Q: The target is a DUF6314 domain-containing protein from Pseudonocardiaceae, possibly just one domain of it, and the binder is an antibody Fv.

Target sequence: MPFAITDLTAHFAGSWRLSREIVATDGEPIGTADGEAVFTVEDGVLVYRETGRMRLGAYTGPMSRTLRYHPAGGGRAAVHFDHGGFFHDLDLSTGAWATDHPCRDDIYRGEYLVLDAGHWRQEWVVTGPAKDHVITTRFTRG

Starting design: VH: QVQLVQSGAEVKKPGASVKVSCKASGYNLTYFSMHWVRQAPGQGLEWMGYIYPRKGETKYNEKFKGKATMTSDTSASTAYMELSSLRSDDTAVYYCARDYSPFLDDEYWGQGTTVTVSS VL: DIVMTQSPSTLSASVGDRVTITCKASQSIKNFLAWYQQKPGKAPKLLISDNNILMSGVPSRFSGSGSGTEFTLTISSLQPDDFATYFCQQEHNDTTTFGQGTKLEIK

The two are predicted to dock like this:
């Protein structure tokens, strides 16, 4: 059963270990990543910063990404890219959420699942004329 | 690190053809589209088309249909763009570029290949 | 074919200035517009995707705005590293086109 979120900031603030898998829509492996994600509260915004290492074919190197979660009460937020552009909406009041983000000719369909106080995951299915992959990221508090 | 390394400068006569290579390292070429863009001296950027190796799909700017041919050799991690029936106005720097993914990495560009067509 | 027209063609400004570059599409491209920076002898660098999504590592002084047929790149406080040529690009349908470019010169 999904783990309902009544206070987004209280649930997510702090450090998380992440494990990411990228596969083609037919299941063929494309890449993986491992790292840390840290949520900090900055001026009322929950700032997500991930860092780590990515393996993408023969590539092994650093990765980083910043997102801004603007809380809208309870388990709700508007998620923006680091520099202000809207990414997607979020409502984890039931602990599960499905959303999308159109980007050029591509569609990103996302799902969040909160499992308990220390575990959650995202899955993003990316489809388009020149993209077809699934990105799964699992987070463990730590 | 992701790198796109293109073949060296070419000098050609009108009517000849040229094949520019773009060797990708640090990722699997199969799962990412490769775009080709040219820039004539002192001019802006002109999109030529893309190839998506996984699906075997190509899309060409109408201006380059029948003139440009985009292919890939995934075992050699290399994309190719060939221009036929060269004219002096095909003189340009030709770039390959990998499309970006917000969950993986940034957009990457090759260093450019100068093709000079002169009689 | 969607024609992208940039203005101005050349812009001179001082460090610290607020700079605005505009891009006009011949028909609606919704929000599917990108901005590129190109320095002499270098490949273009993607700055902004989908009108207002800044790419990783791009300074926050860069912003994009607009929709439909008219779009604006703004640099809120110009820095020495910002002199370059800037291009817009539409990717609304299965063809893509670039604007002709705007050369930003710093005094």
């Amino acid at each position: 059963m999904p783990f309902a979120i009544t206070d987004l900031t209280a649930h997510f603030a702090g450090s998380w270990r992440l494990s990411r898998e990228i596969v083609a829509t037919d299941g063929e492996p494309i890449g993986t990543a491992d790292g840390e994600a840290v949520f900090t509260v900055e001026d009322g915004v929950l700032v997500y910063r991930e860092t780590g290492r990515m393996r993408l074919g023969a590539y092994t190197g650093p990765m980083s990404r910043t997102l801004r979660y603007h809380p809208a009460g309870g388990g709700r937020a508007a998620v923006h890219f680091d520099h202000g552009g809207f990414f997607h909406d979020l409502d984890l009041s039931t602990g599960a959420w499905a959303t999308d983000h159109p980007c050029r000719d591509d569609i990103y369909r996302g799902e969040y699942l909160v499992l308990d106080a220390g575990h959650w995951r995202q899955e993003w299915v990316v489809t388009g004329p020149a993209k077809d992959h699934v990105i799964t990221t699992r987070f463990t508090r730590g | 690190q992701v790198q796109l390394v293109q073949s060296g400068a070419e000098v050609k006569k009108p009517g000849a053809s040229v094949k520019v290579s773009c060797k990708a390292s640090g990722y699997n070429l199969t799962y990412f589209s490769m775009h080709w863009v040219r820039q004539a001296p002192g001019q802006g950027l002109e999109w030529m088309g893309y190839i998506y190796p996984r699906k075997g799909e190509t899309k060409y700017n109408e201006k380059f249909k029948g003139k440009a041919t985009m292919t890939s050799d995934t075992s050699a991690s290399t994309a190719y763009m060939e221009l036929s029936s060269l004219r002096s106005d095909d003189t340009a720097v030709y770039y390959c570029a990998r499309d970006y993914s917000p969950f993986l990495d940034d957009e990457y560009w090759g260093q450019g290949t100068t093709v000079t067509v002169s009689s | 074919d969607i024609v992208m027209t940039q203005s101005p063609s050349t812009l001179s400004a001082s460090v610290g200035d607020r700079v605005t570059i505009t891009c006009k599409a011949s028909q609606s491209i919704k929000n599917f517009l990108a901005w590129y920076q190109q320095k002499p002898g270098k490949a273009p660098k993607l700055l902004i995707s989908d009108n207002n999504i800044l790419m990783s590592g791009v300074p926050s002084r860069f912003s994009g705005s607009g929709s439909g047929t008219e779009f604006t790149l703004t640099i809120s406080s110009l820095q020495p590293d910002d002199f370059a040529t800037y291009f817009c690009q539409q990717e609304h349908n299965d063809t893509t086109t670039f604007g002709q470019g705007t050369k930003l010169e710093i005094k």

What is the site like?

A: It is mostly strands, bearing aromatic and aliphatic side chains, with several charged residues in the adjoining loops. All structures and binding changes here are computed predictions rather than measurements. H: and L: mark the binder's heavy and light chains, and target residues have no prefix. Numbering runs sequentially along each chain, without an antibody scheme.

Q: Assume the first trial introduces H:Tyr52His/L:Glu91Asp. Is binding predicted to drop?

A: Yes, it is predicted to drop, so the starting design remains the current lead. There, H:Tyr52 in CDR-H2 rests against Ala130 and Lys131 and hydrogen-bonds to Asp132, while L:Glu91 in CDR-L3 forms a salt bridge with Arg104. The shorter replacements may not reach these partners, but the variant cannot be placed reliably enough to tell.

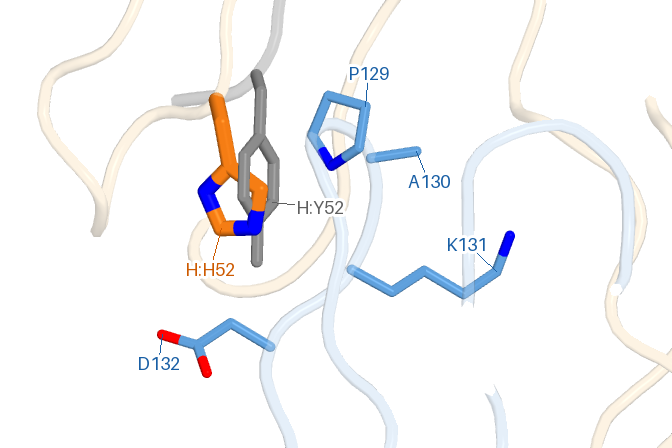
H:Tyr52His near Ala130, Lys131 and Asp132, with the old side chain gray, the new one orange and target residues blue. The close-ups each come from a single predicted structure, whose polar contacts are dashed; the text counts only contacts that most of the models share.

Q: Sort H:Tyr31Asp/H:Pro102Leu/L:Phe32Asn into one of three bins: stronger binder, weaker binder, or no change.

A: A far stronger predicted binder, and it becomes the current lead. In CDR-H3, H:Pro102 lies against Tyr108. Leucine keeps that contact, adds Cys103 and makes backbone hydrogen bonds to Arg65 and Tyr108, perhaps because replacing proline frees the backbone and supplies an amide hydrogen. In CDR-L1, L:Asn32 stays against Arg104 and adds a hydrogen bond to its backbone. In CDR-H1, H:Asp31 keeps the tyrosine's contact with Ile30 but loses Glu28. No single substitution can take the credit.

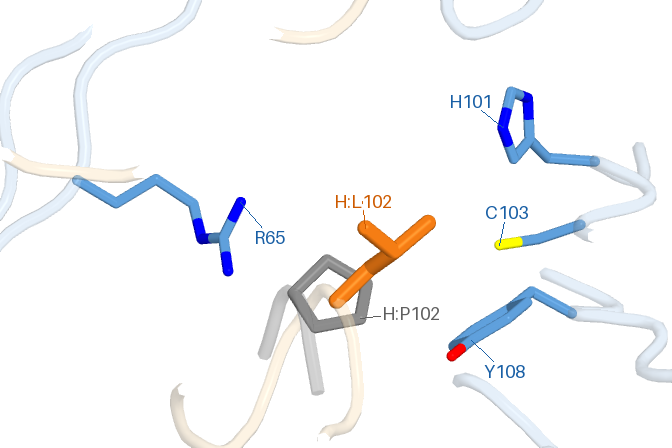
H:Pro102Leu with Arg65, His101, Cys103 and Tyr108.

Q: How would you characterise the impact of H:Asp31Leu/H:Tyr50Thr on the bound state?

A: The modelled bound state is destabilised. H:Leu31 reaches Leu56 as well as Ile30, but the small threonine in CDR-H2 loses the tyrosine's contact with Ala130. Among other shifts, L:Asn32 loses its hydrogen bond to the Arg104 backbone. The added hydrophobic contact and new salt bridges elsewhere apparently do not compensate.

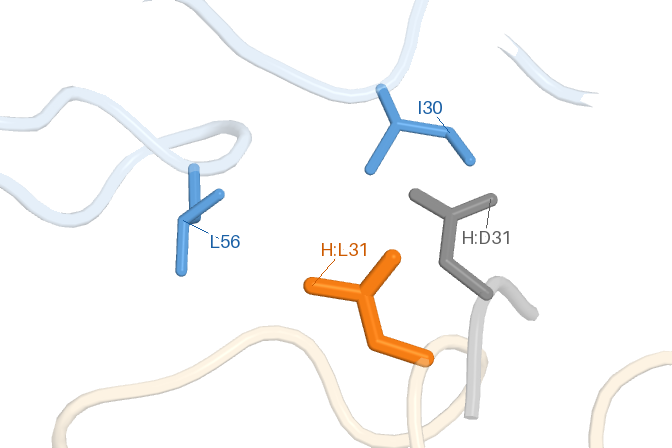
H:Asp31Leu beside Ile30 and Leu56.

Q: How's binding affected by H:Asp99Gln/L:Glu91Gln?

A: Negatively, in the prediction. H:Asp99 in CDR-H3 forms salt bridges with Arg104 and Lys131, whereas glutamine only grazes them. L:Gln91 hydrogen-bonds to Arg104 but cannot keep the salt bridge. This suggests that the basic patch prefers charged partners to neutral amides.

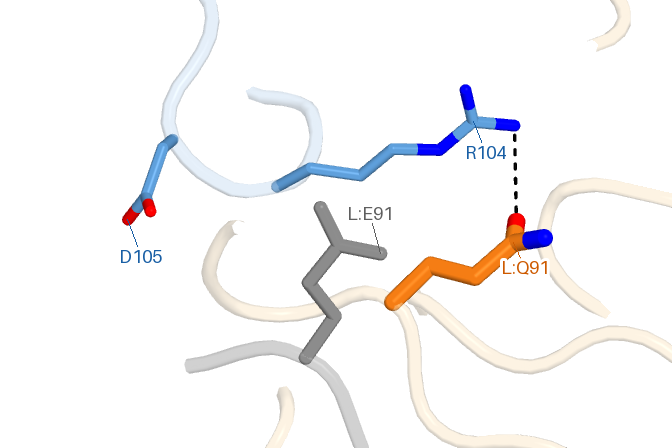
L:Glu91Gln beside Arg104 and Asp105.

Q: Assume H:Tyr27Arg/H:Arg54Tyr/H:Lys55Val is introduced. Is binding predicted to drop?

A: Yes, it is predicted to drop sharply. In the current lead, H:Tyr27 in CDR-H1 leans on Leu56, while H:Arg54 and H:Lys55 in CDR-H2 pair with Asp26 and Asp132 respectively. Removing both positive charges opposite those acids is a plausible cause, though the variant has no dependable pose from which to read new contacts.

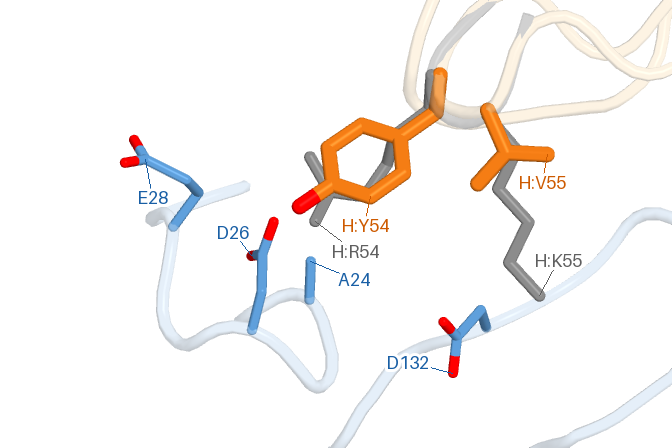
H:Arg54Tyr/H:Lys55Val laid onto the earlier design's pose, near Ala24, Asp26, Glu28 and Asp132.

Q: Which bin takes H:Asp31Gly/L:Glu91Leu/L:Asp94Glu: stronger, weaker or unchanged?

A: Much weaker, as modelled. L:Leu91 still touches Arg104 but cannot balance its charge. Nearby in CDR-L3, L:Asp94 has a backbone hydrogen bond to Asp105, which the glutamate hardly contacts, and H:Gly31 lets go of Ile30. Each position gives something up, so the cost cannot be assigned to one.

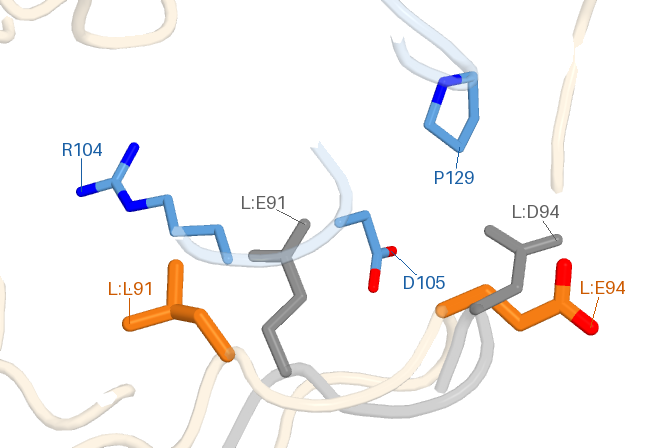
L:Glu91Leu/L:Asp94Glu with Arg104, Asp105 and Pro129.

Q: What does H:Tyr50Arg/H:Asp99Leu/L:His92Gly do to the bound state?

A: It is predicted to be destabilised. H:Arg50 keeps the contact with Ala130, and light-chain position 92 only brushes Asp105 with either residue. The clearest loss is the salt bridges from H:Asp99 to Arg104 and Lys131. That fits the earlier glutamine trial, although neither trial changes this aspartate alone.

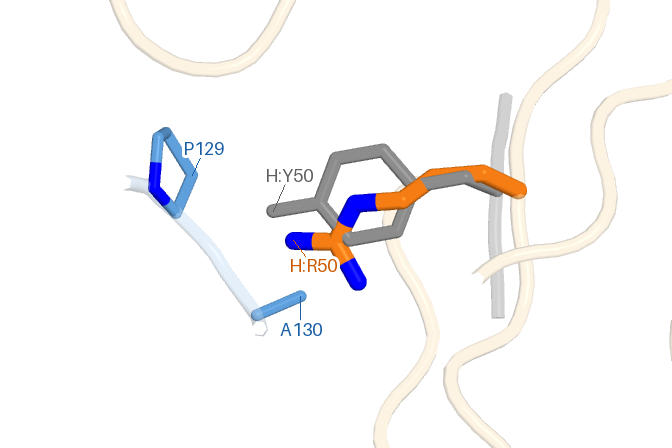
H:Tyr50Arg beside Pro129 and Ala130.

Q: How's binding affected by H:Phe103Ala/L:Asn32Tyr?

A: Very negatively, by the prediction. H:Phe103 in CDR-H3 sits among Arg65, Phe87, Tyr108 and Trp124, and alanine would probably leave much of that largely aromatic pocket empty. Tyrosine may also forfeit the hydrogen bond from L:Asn32 to the Arg104 backbone. Both ideas rest on the old contacts, since the variant's placement is uncertain.

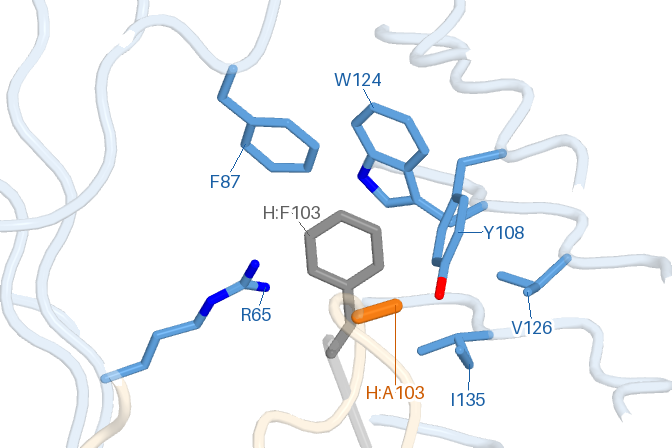
H:Phe103Ala among Arg65, Phe87, Tyr108, Trp124, Val126 and Ile135.

Q: Suppose a trial introduces H:Thr30Lys/H:Ser101Asp. Is binding predicted to drop?

A: No, it's predicted to rise, and this becomes the current lead. H:Thr30 in CDR-H1 has no consistent partner, but the longer, positive lysine forms a salt bridge with Glu28. In CDR-H3, H:Asp101 keeps serine's hydrogen bond to His133, adds one to Tyr108 and lies against Lys131, where a negative charge should be welcome. Elsewhere, H:Arg54 pairs with Glu28 and L:Asp50 bonds to the Arg104 backbone. Either substitution, or both, may be responsible.

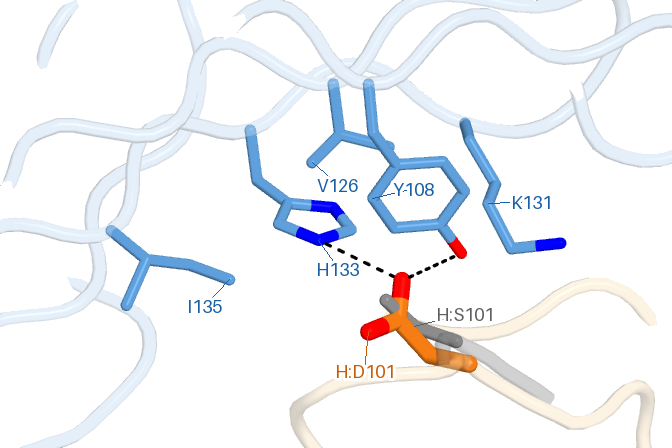
H:Ser101Asp with Tyr108, Val126, Lys131, His133 and Ile135.

Q: Sort H:Ser33Thr/H:Tyr50His/L:Asn93Asp: stronger binder, weaker binder, or no change?

A: A weaker predicted binder. The substituted heavy-chain positions gain contacts: H:Thr33 hydrogen-bonds to the backbone of Ala130, a residue the serine only skims, and H:His50 touches Pro129 as well as Ala130. However, L:Asp93 loses asparagine's backbone hydrogen bond to Asp105, possibly through charge repulsion. Hydrogen bonds from H:Tyr52 to Asp132 and from H:Tyr100 to Arg104 also go, and the losses seem to outweigh the gains.

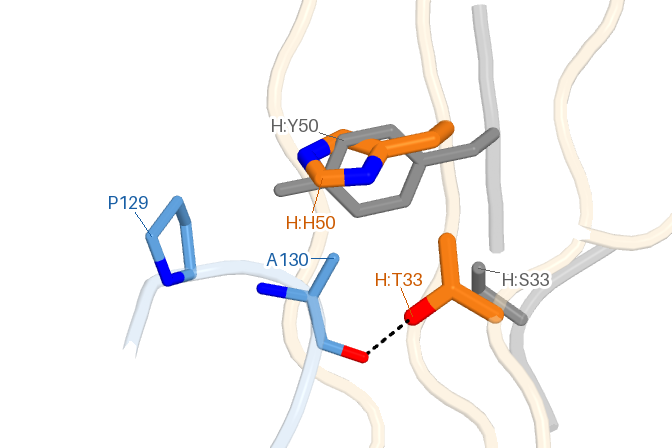
H:Ser33Thr/H:Tyr50His beside Pro129 and Ala130.

Q: How would you characterise the impact of H:Phe103Leu on the bound state?

A: The computed bound state is stabilised, and the substitution joins the current lead. Leucine retains the contacts with Phe87, Tyr108, Trp124 and Ile135, while a backbone hydrogen bond to Arg65 replaces the packing against that residue. As the only substitution, it earns the credit. The pocket appears to want hydrophobic bulk without requiring an aromatic ring.

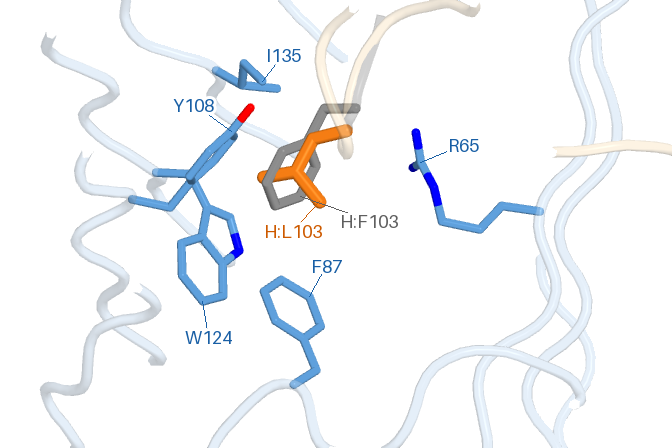
H:Phe103Leu among Arg65, Phe87, Tyr108, Trp124 and Ile135.

Q: How does binding respond to H:Ser33Ala/H:Glu57Lys?

A: Positively, in the prediction, and both are carried into the current lead. H:Glu57 in CDR-H2 scarcely meets Pro129, whereas lysine can donate a hydrogen bond to its backbone. H:Ala33, like the serine, has little contact with Ala130. The lysine's bond is the more visible explanation, though it is not tested alone, and the gain comes despite H:Tyr52 losing Lys131 and Asp132.

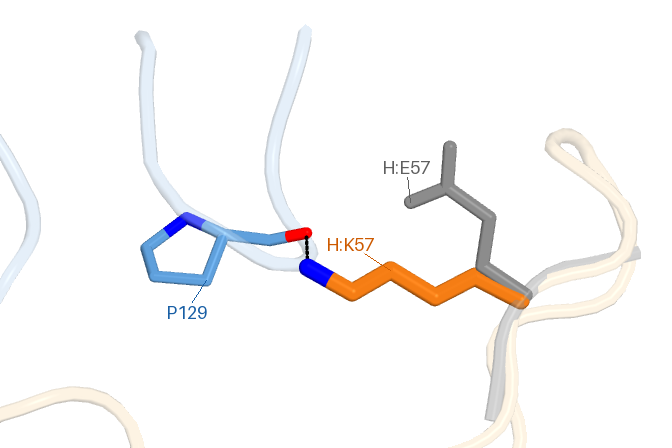
H:Glu57Lys beside Pro129.

Q: Assume H:Tyr52His/H:Leu103Asp is introduced. Is binding expected to drop?

A: Yes, it is expected to drop steeply. H:His52 keeps the contact with Ala130. H:Asp103 still touches Tyr108 and Ile135 but loses Phe87, Trp124 and the backbone bond to Arg65. Placing a carboxylate in a hydrophobic pocket is the likely cost, although H:Tyr52His also appears in an earlier unfavorable trial and may contribute.

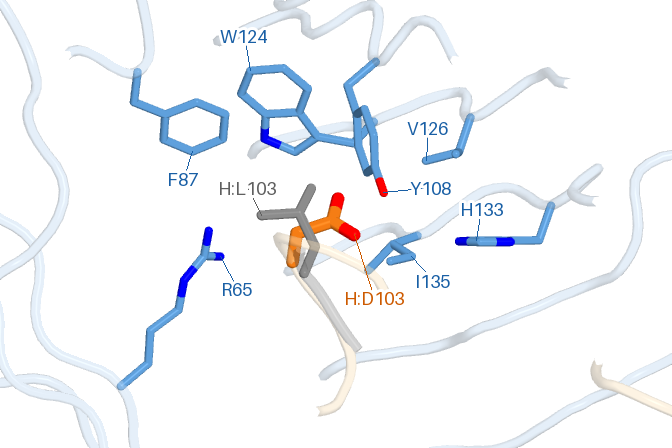
H:Leu103Asp among target residues including Arg65, Phe87, Tyr108, Trp124 and Ile135.

Q: Where does H:Asp31Ile/H:Tyr52Arg/L:Asp50Trp belong: stronger, weaker or unchanged?

A: Weaker, as predicted. H:Ile31 adds contact with Leu56, and H:Arg52 gains a salt bridge with Asp132 and a hydrogen bond to the Ala130 backbone. In CDR-L2, tryptophan lies across Pro102, Cys103 and Arg104 but gives up the hydrogen bonds from L:Asp50 to His101 and the Arg104 backbone. Those bonds may matter more than the added surface, but with so many gains the contacts do not clearly explain the result.

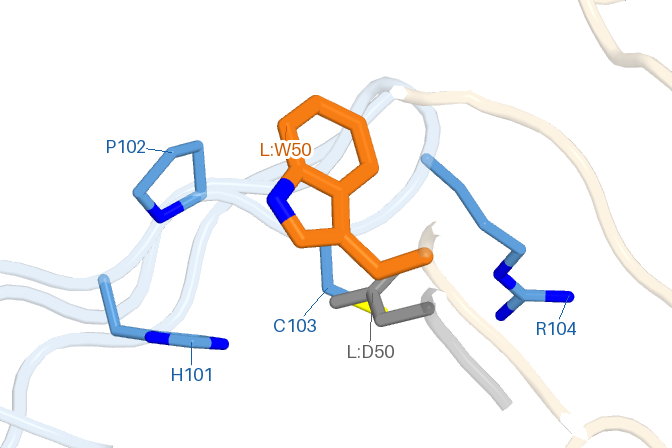
L:Asp50Trp with His101, Pro102, Cys103 and Arg104.

Q: Which design comes out best overall?

A: The one carrying H:Thr30Lys/H:Tyr31Asp/H:Ser33Ala/H:Glu57Lys/H:Ser101Asp/H:Pro102Leu/H:Phe103Leu/L:Phe32Asn. It is predicted to bind far better than the start, and its interface is modelled with confidence.

Its sequence: VH: QVQLVQSGAEVKKPGASVKVSCKASGYNLKDFAMHWVRQAPGQGLEWMGYIYPRKGKTKYNEKFKGKATMTSDTSASTAYMELSSLRSDDTAVYYCARDYDLLLDDEYWGQGTTVTVSS VL: DIVMTQSPSTLSASVGDRVTITCKASQSIKNNLAWYQQKPGKAPKLLISDNNILMSGVPSRFSGSGSGTEFTLTISSLQPDDFATYFCQQEHNDTTTFGQGTKLEIK

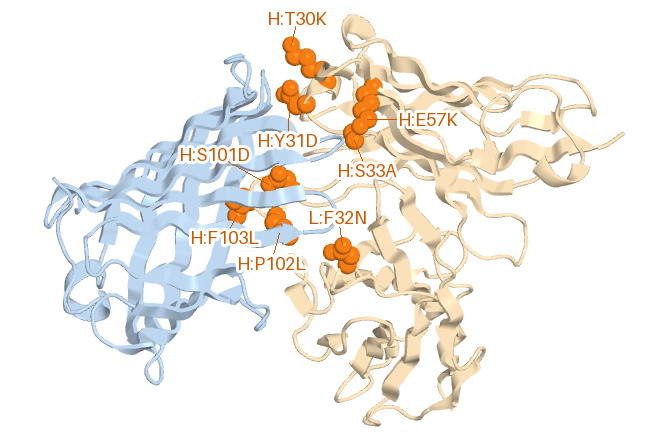
The whole final complex, with the target pale blue, the binder pale orange and side chains that differ from the start as orange spheres.

Q: What does this target want from a binder?

A: The predictions favor a CDR-H3 that combines hydrophobic side chains with backbone hydrogen bonds. H:Leu102 meets Cys103 and Tyr108, H:Leu103 occupies the pocket lined by Phe87, Tyr108, Trp124 and Ile135, and both bond to Arg65 through their backbones. H:Leu104 covers Ile22, His133 and Ile135, while H:Asp101 hydrogen-bonds to Tyr108 and His133.

Around that core they favor complementary charges: H:Asp99 and L:Glu91 facing the Arg104 and Lys131 patch, H:Lys30 facing Glu28, and H:Lys55 facing Asp132. The target's exposed backbone appears to suit polar partners, with the small L:Asn32 and L:Asp50 at Arg104 and the long H:Lys57 at Pro129.

They disfavor a tiny or acidic residue at heavy-chain position 103, neutralising the acids that pair with Arg104, stripping positive charge from CDR-H2, and exchanging light-chain hydrogen bonds for bulk. These warnings come from combined substitutions, so each is an inference about what to avoid.